User: The site on this Pseudomonas NIPSNAP protein is mostly helical, with small nonpolar side chains lying among charged and polar ones. How does an antibody Fv cover the former without burying the latter unpaired?

The target sequence is: MITCHVRYIIDPHQINAFERYSRSWIPVVTRMGGQHHGYFLPAEGANNVAYCLFSFSSLADYEQYRQEAAVDPECVRLVEEASELKFIMSYERTFFRPLLA

The starting Fv is: VH: QVQLVQSGAEVKKPGASVKVSCKASGYNIIFYAMNWMRQAPGQGLEWMGWINKYFEVTTYADKFQGRVTFTLDTSISTAYMELSRLRSDDTAVYYCARLNLDLRMRGALDIWGQGTLVTVSS VL: DVVMTQSPLSLPVTLGQPASISCRSSQSVPERDGKSLFHWYLQKPGQSPQLLIYEASSRFSGVPDRFSGSGSGTDFTLKISRVEAEDVGVYYCMQYQYKNLTFGQGTKLEIK

Co-folded model of the target and the binder:
């Protein structure tokens, strides 16, 4: 099991656009064999930072997900829209070995 | 208008390399997989692989693994295919084509370049 | 690896008569939203290939209604109800999936 953590710097004036984007990604990751743990949106403190977490059984399965996403109509639509509207300013992916109870 | 315009014909000797360009207009090349095919004289279409720059994924057909490299220069909307260690049986017309991902045209190659003839002869 | 086998490979047809081209896949063609990831292309003499039928049965923009496609799973058919002179060329079937793209060997349609 490998968990991908994504830290987003987002445009605080476009939180609704980021939320719609995030809601669309959850079922996409799931149908491509991942387990999505959700998005975490700004609440108190920084108004422009969000996180998400999702897992795959292995890095090989994560790589296959990337290959499938590269030719998936919904994935391409989502990333093209995000690029056009510029609500994601930057992001960082980090991979962890999960330790769950 | 969506168009793919390829570089001109090339004549090469065995053992050389060739780099074919494919310039896109009318859409953003970064988001869509660019496919490469070839067609030897009198033969059918043969898929060589694809590249998607946004997802940073490149796939080469097994036959070409180790001899072909796909790249993109997004600043000039241009894809490249480089084939090394050329042999006479690499003589073919090389095509680029966009993978269309509209919900109704999944996996179709909807826009093709005009083709680039590469002749490999001694 | 998937193998796409077309039949016939050479198809001489009299103008105005119907034509039929079969394509068989060695493995079941993937589906998304009930549509096969299977397409037909026409390469006219001296031209690059052009999309003809997508998702097994849908005509691409500008394709005449005399062209129709059908099939699912492993067996697909392209039909032309009345062949015209501009239909001359090589017809290719194609299966597309994330790792593999496979063309059939082609069917050359000629006017008798």
């Amino acid at each position: 099991m490998i968990t991908c953590h994504v830290r987003y710097i987002i445009d605080p004036h476009q939180i609704n656009a980021f939320e719609r984007y995030s809601r669309s990604w959850i079922p996409v990751v799931t149908r491509m064999g991942g387990q999505h743990h959700g998005y975490f949106l700004p609440a108190e403190g920084a108004n422009n930072v969000a996180y998400c977490l999702f897992s795959f059984s292995s890095l090989a399965d994560y790589e296959q997900y990337r290959q499938e996403a590269a030719v998936d109509p919904e994935c391409v639509r989502l990333v093209e829209e995000a690029s056009e509207l510029k609500f994601i300013m930057s992001y960082e992916r980090t991979f962890f070995r999960p330790l769950l109870a | 208008q969506v168009q793919l315009v390829q570089s001109g014909a090339e004549v090469k000797k065995p053992g050389a390399s060739v780099k074919v360009s494919c310039k896109a207009s009318g859409y953003n090349i970064i988001f869509y997989a660019m496919n490469w095919m070839r067609q030897a004289p009198g033969q059918g279409l043969e898929w060589m692989g694809w590249i998607n720059k946004y997802f940073e994924v490149t796939t080469y057909a097994d036959k070409f693994q180790g001899r072909v490299t796909f790249t993109l220069d997004t600043s000039i909307s241009t894809a490249y295919m480089e084939l090394s260690r050329l042999r006479s049986d690499d003589t073919a017309v090389y095509y680029c084509a966009r993978l269309n991902l509209d919900l109704r045209m999944r996996g179709a190659l909807d826009i093709w370049g005009q083709g680039t003839l590469v002749t490999v002869s001694s | 690896d998937v193998v796409m086998t077309q039949s016939p490979l050479s198809l001489p047809v009299t103008l105005g008569q119907p034509a039929s081209i079969s394509c068989r896949s060695s493995q079941s063609v993937p589906e998304r939203d009930g549509k096969s990831l299977f397409h037909w292309y026409l390469q006219k003499p001296g031209q690059s290939p052009q999309l003809l039928i997508y998702e097994a049965s849908s005509r691409f923009s500008g394709v005449p209604d005399r062209f129709s496609g059908s099939g699912s799973g492993t067996d697909f058919t392209l039909k032309i109800s009345r062949v015209e002179a501009e239909d001359v060329g090589v017809y290719y079937c194609m299966q597309y999936q994330y790792k593999n793209l496979t063309f059939g060997q082609g069917t050359k349609l000629e006017i008798k």

Expert: Nonpolar surface generally calls for close packing, while buried polar groups need partners to replace water. All structures and outcomes here are computed predictions, with no binding measurements behind them. H: and L: mark the binder's heavy and light chains, unprefixed residues belong to the target, and numbering runs sequentially along each chain.

User: What does H:F55L do in CDR-H2?

Expert: The modelled interaction gets far weaker. H:F55 lies against A69, A70, C75 and V79, and its backbone hydrogen-bonds to R66. The variant has no reliable pose, but leucine probably covers this nonpolar patch less fully than a flat ring.

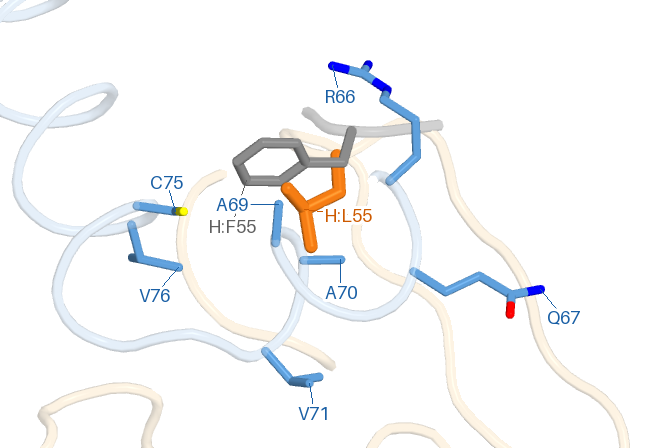
H:F55L overlaid on the earlier pose near A69, A70 and C75, with the old side chain gray, the new one orange and target residues blue. Dashes in these pictures mark polar contacts in a single prediction; the discussion ignores those that don't recur across predictions.

User: And H:F55K with H:D102L in CDR-H3?

Expert: This variant is predicted to bind far worse, and its placement is uncertain. H:D102 only grazes P73, whereas lysine puts a charge where the H:F55 ring meets nonpolar surface. Lysine is the likelier cause, though the pair does not isolate it.

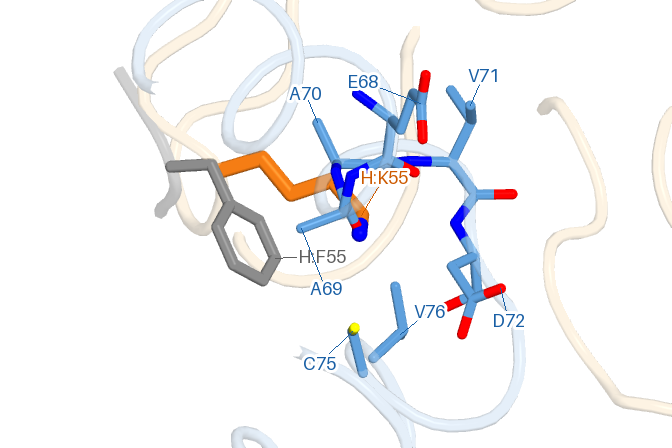
H:F55K overlaid on the earlier pose beside A69, A70 and C75.

User: What about H:L101I, also in CDR-H3?

Expert: Expected affinity is about the same, so leucine stays. H:L101 touches V71, P73 and V76. Isoleucine, which branches nearer the backbone, keeps P73 and V76 but loses V71, and H:Y32 loses touch with V76. Those particular contacts appear dispensable.

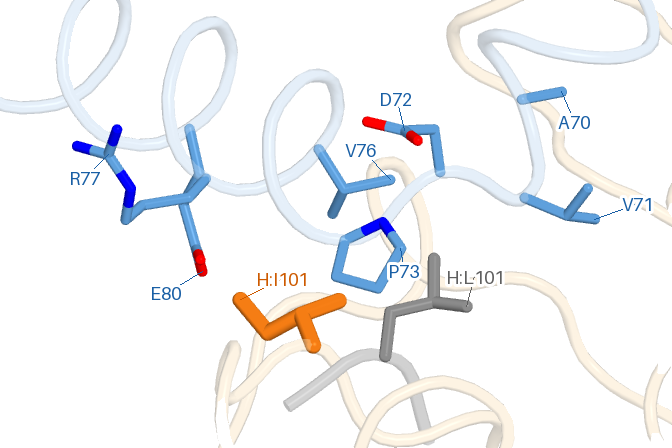
H:L101I with V71, P73 and V76.

User: How does H:F31L fare in CDR-H1?

Expert: It is expected to reduce affinity sharply. H:F31 rests on V79, E80 and S83, spanning a turn of helix. Leucine yields no dependable pose, which suggests that hydrophobicity alone cannot replace the ring's shape.

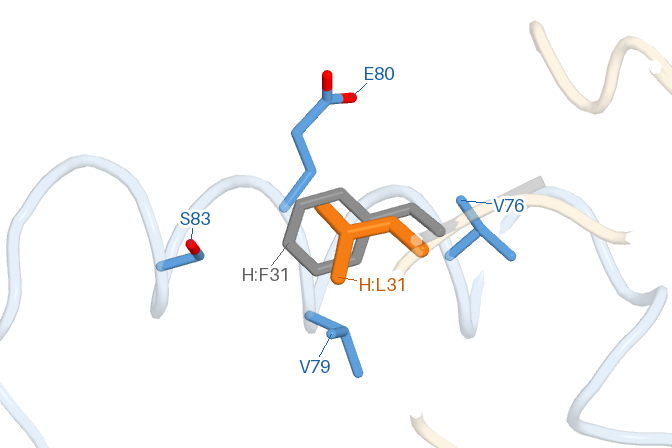
H:F31L beside V79, E80 and S83.

User: What happens with H:F55R plus L:R32H in CDR-L1?

Expert: Predicted binding is far worse, with no trustworthy pose. A charged side chain replaces the H:F55 ring, and mostly neutral histidine is unlikely to preserve the salt bridge from L:R32 to D72. Either could hurt, even if repulsion between L:R32 and the target's R31 eases.

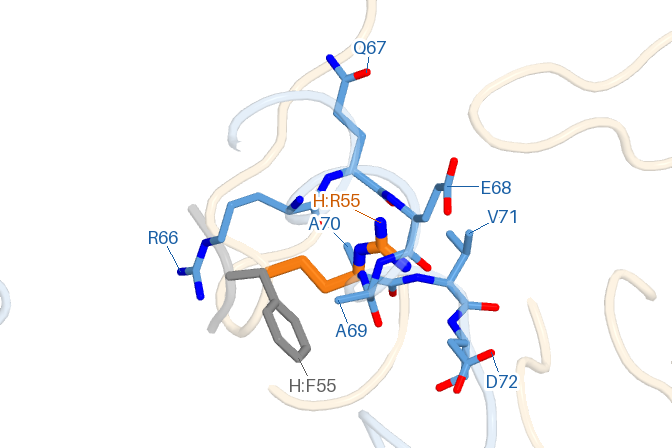
H:F55R overlaid on the earlier pose near R66, A69 and A70.

User: And H:V57A in CDR-H2?

Expert: The modelled interaction is essentially unchanged in strength, and the substitution is not kept. Valine contacts R66, Q67 and A70, while alanine reaches only Q67. H:L103 also leaves P73. New hydrogen bonds may compensate, from the H:E56 backbone to R66 and from L:Y96 to the V71 backbone.

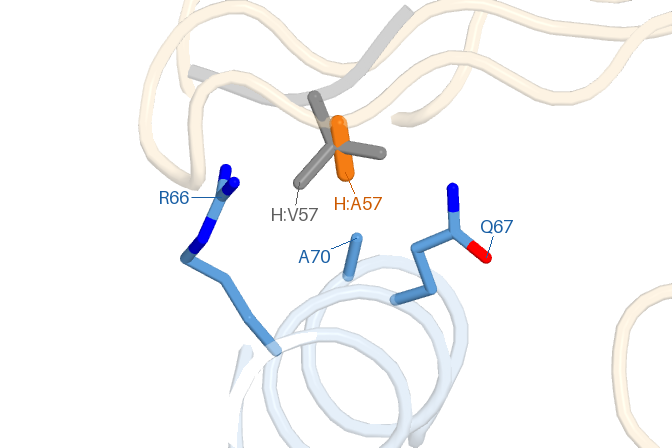
H:V57A with R66, Q67 and A70.

User: What does H:L99R do in CDR-H3?

Expert: It is predicted to bind worse. Leucine makes a nonpolar contact with V71. Arginine's contacts cannot be assigned confidently, but a valine side chain offers nothing to offset the cost of burying a charge.

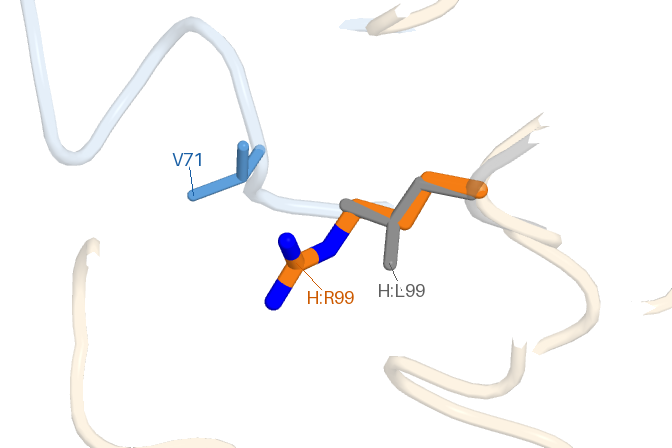
H:L99R next to V71.

User: How about H:D102W?

Expert: Expected affinity falls. The aspartate merely brushes P73 and the variant has no settled pose, so the contacts do not explain the loss.

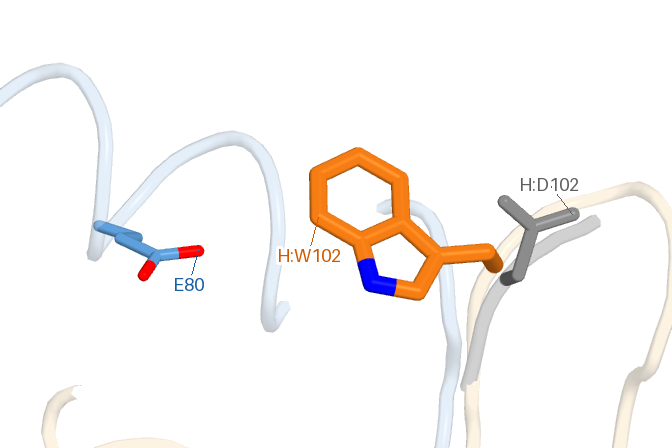
H:D102W with E80.

User: What about H:L101W together with L:Y98N in CDR-L3?

Expert: The modelled interaction becomes much weaker, and the pose is uncertain. Tryptophan may be too bulky where leucine meets V71, P73 and V76, while asparagine removes the ring lying against E68. Their effects cannot be separated.

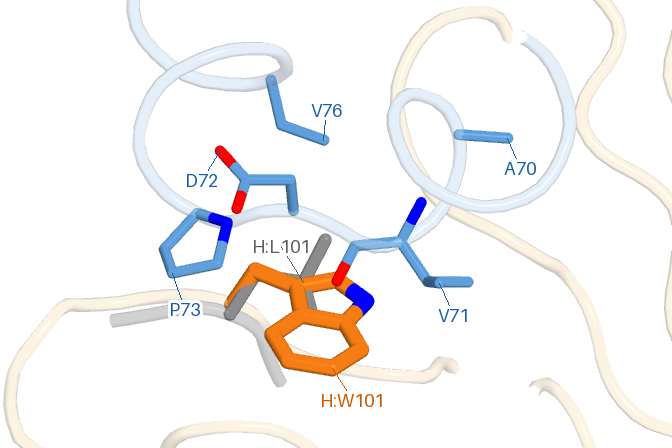
H:L101W near V71, P73 and V76.

User: And H:F31N?

Expert: A large drop in affinity is predicted, with no reliable pose. Small, polar asparagine seems a poor replacement for a ring covering V79, E80 and S83. The starting Fv remains the best design so far.

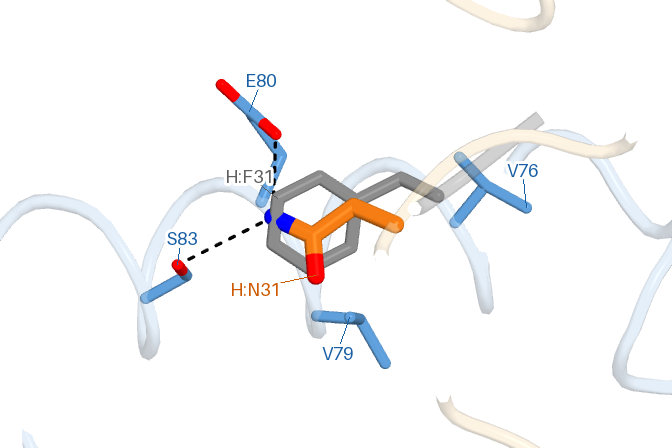
H:F31N alongside V79, E80 and S83.

User: What does L:Y98V do?

Expert: This variant is predicted to bind better and becomes the best design so far. Tyrosine contacts only E68, whereas valine meets Q67, E68 and V71. Its compact, branched shape probably nestles closer to the helix, against V71 and the carbon stems of the polar residues.

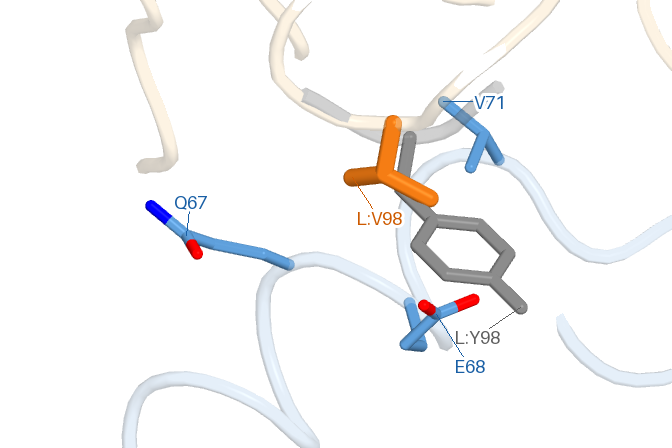
L:Y98V with Q67, E68 and V71.

User: On that background, what about H:Y32H in CDR-H1 with L:V98D?

Expert: The pair is expected to reduce affinity. Histidine preserves tyrosine's contact with V76 and hydrogen bond to E80. Aspartate, however, has no lasting contact with the target, although L:K99 now touches Q67. Lost valine packing and a negative charge near E68 are plausible causes, but histidine may contribute.

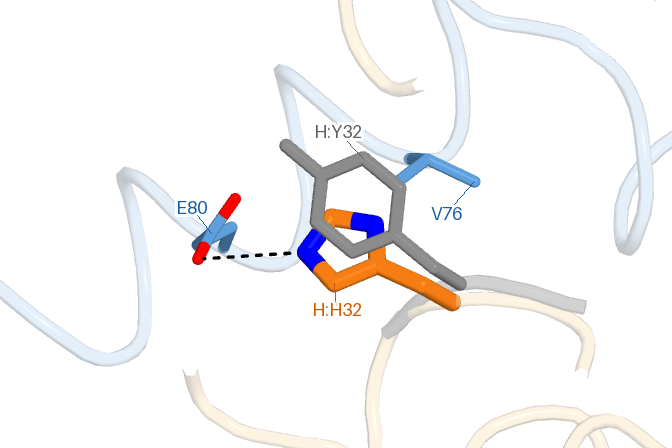
H:Y32H beside V76 and E80.

User: How do H:F31P and H:L101F fare together?

Expert: Modelled binding is far weaker, and the Fv cannot be placed with confidence. Proline removes the ring from V79, E80 and S83 and constrains the backbone, while phenylalanine adds bulk by V71, P73 and V76. The other H:F31 substitutions suggest that proline alone could be costly.

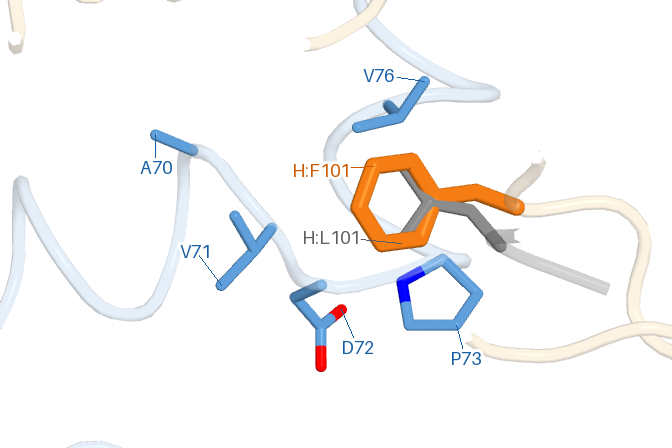
H:L101F near V71, P73 and V76.

User: What about H:R106P in CDR-H3 with L:Y96F in CDR-L3?

Expert: The modelled interaction gets stronger, and both are carried forward. Proline touches P73 as arginine does, and phenylalanine keeps tyrosine's contact with V71, so these contacts do not explain the gain. Shedding a charge and a hydroxyl may make burial cheaper, or proline may steady the loop. Neither substitution can be credited alone.

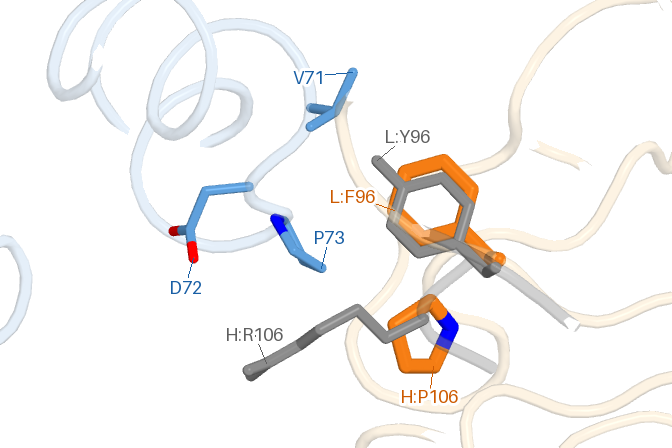
H:R106P and L:Y96F with V71, D72 and P73.

User: And H:F31W with H:Y32F?

Expert: This variant is predicted to bind far worse, with no dependable pose. Phenylalanine lacks the hydroxyl with which H:Y32 bonds to E80, and tryptophan may fit poorly over V79, E80 and S83. Keeping both positions aromatic is apparently not enough.

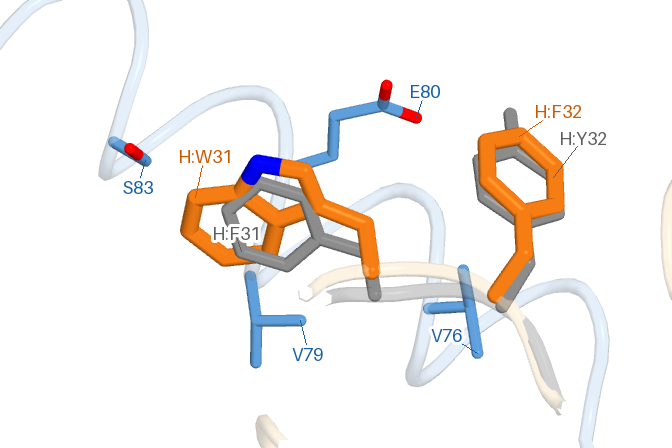
H:F31W and H:Y32F overlaid on the earlier pose by V76, V79, E80 and S83.

User: What happens with H:W50M in CDR-H2 plus H:L101W?

Expert: Predicted affinity decreases. H:W50 spans Q67, A70 and V71, but methionine retains only V71. H:W101 adds A70 and D72 to leucine's contacts, while L:K99 gains Q67 and H:V57 loses R66. The wider reach may not repay the loss of the H:W50 ring, or may itself be costly by shielding charged D72 from water.

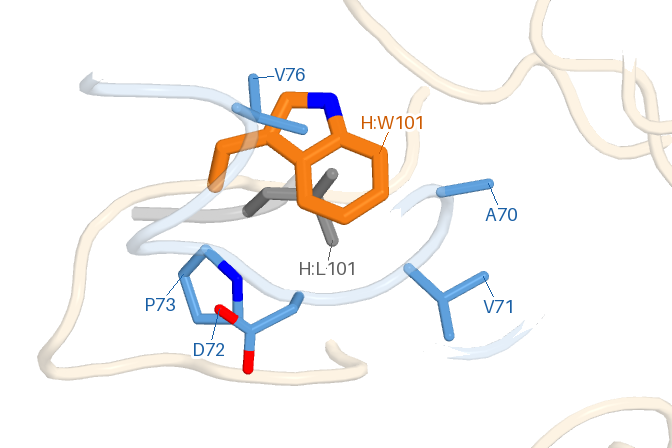
H:L101W with A70, V71, D72, P73 and V76.

User: How about H:V57A with H:L101A?

Expert: Together they are expected to enhance affinity, and both join the best design so far. H:A57 gives up R66 and only skims Q67 and A70, while H:A101 keeps just V76. Q67 trades its hydrogen bond with L:K99 for one with H:T59. Smaller side chains may let the loops settle more comfortably. The neutral result for H:V57A alone points toward H:L101A, but that result comes from a different background.

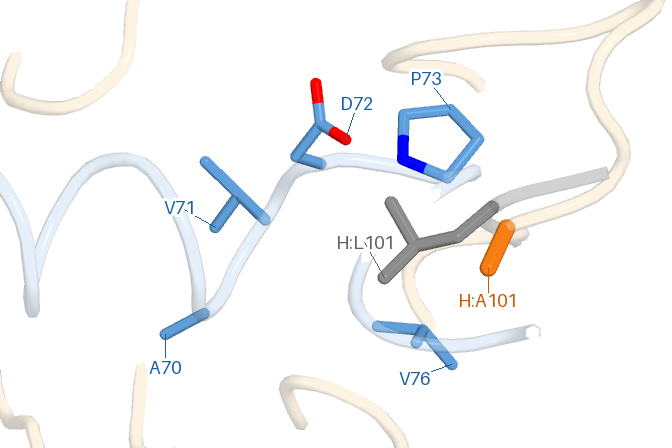
H:L101A near V71, P73 and V76.

User: What does H:N100S do in CDR-H3?

Expert: The modelled interaction strengthens, and serine is kept. Asparagine has no persistent target contact and serine scarcely reaches P73, so direct contacts offer little explanation. An effect on loop shape is possible.

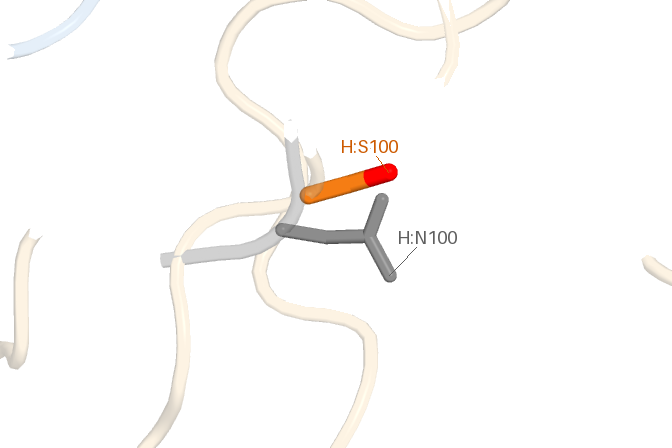
H:N100S, with no target residue close enough to be drawn.

User: Which design comes out best overall?

Expert: The one combining H:V57A, H:N100S, H:L101A, H:R106P, L:Y96F and L:Y98V. It is predicted to bind far better than the starting Fv, with a confidently modelled interface.

Its sequence is: VH: QVQLVQSGAEVKKPGASVKVSCKASGYNIIFYAMNWMRQAPGQGLEWMGWINKYFEATTYADKFQGRVTFTLDTSISTAYMELSRLRSDDTAVYYCARLSADLRMPGALDIWGQGTLVTVSS VL: DVVMTQSPLSLPVTLGQPASISCRSSQSVPERDGKSLFHWYLQKPGQSPQLLIYEASSRFSGVPDRFSGSGSGTDFTLKISRVEAEDVGVYYCMQFQVKNLTFGQGTKLEIK

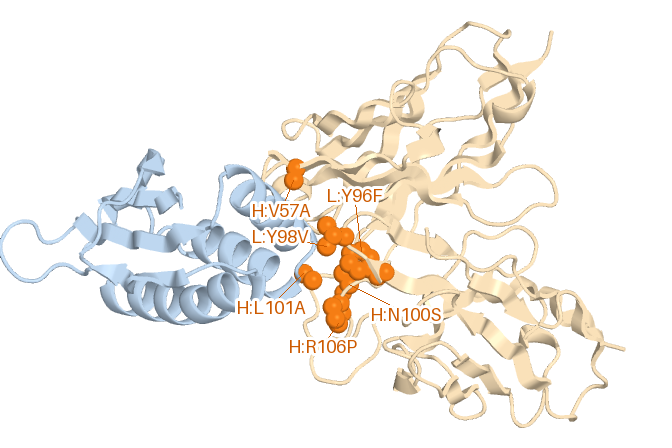
The final complex, with the target pale blue, the binder pale orange and side chains that differ from the start as orange spheres.

User: So what does this target want from a binder?

Expert: The predictions favor phenylalanine anchors, with H:F31 over V79, E80 and S83, and H:F55 against W25, A69, A70, C75 and V79. Around V71 they favor a largely nonpolar cluster of H:W50, H:L99, L:F96 and compact L:V98, with H:L103 and H:P106 covering P73. Polar groups have partners in the final model: H:Y32 bonds to E80, H:T59 to Q67 and H:N52 to the A70 backbone, while L:R32 pairs with D72.

Small residues are favored at H:57, H:100 and H:101, although the alanines improve predicted binding in a paired variant, as do H:P106 and L:F96. The predictions argue against replacing either anchor, even with leucine, and against arginine at H:99 or tryptophan at H:102. Less certainly, since the evidence comes from paired substitutions, they disfavor large rings at H:101 and asparagine or aspartate at L:98.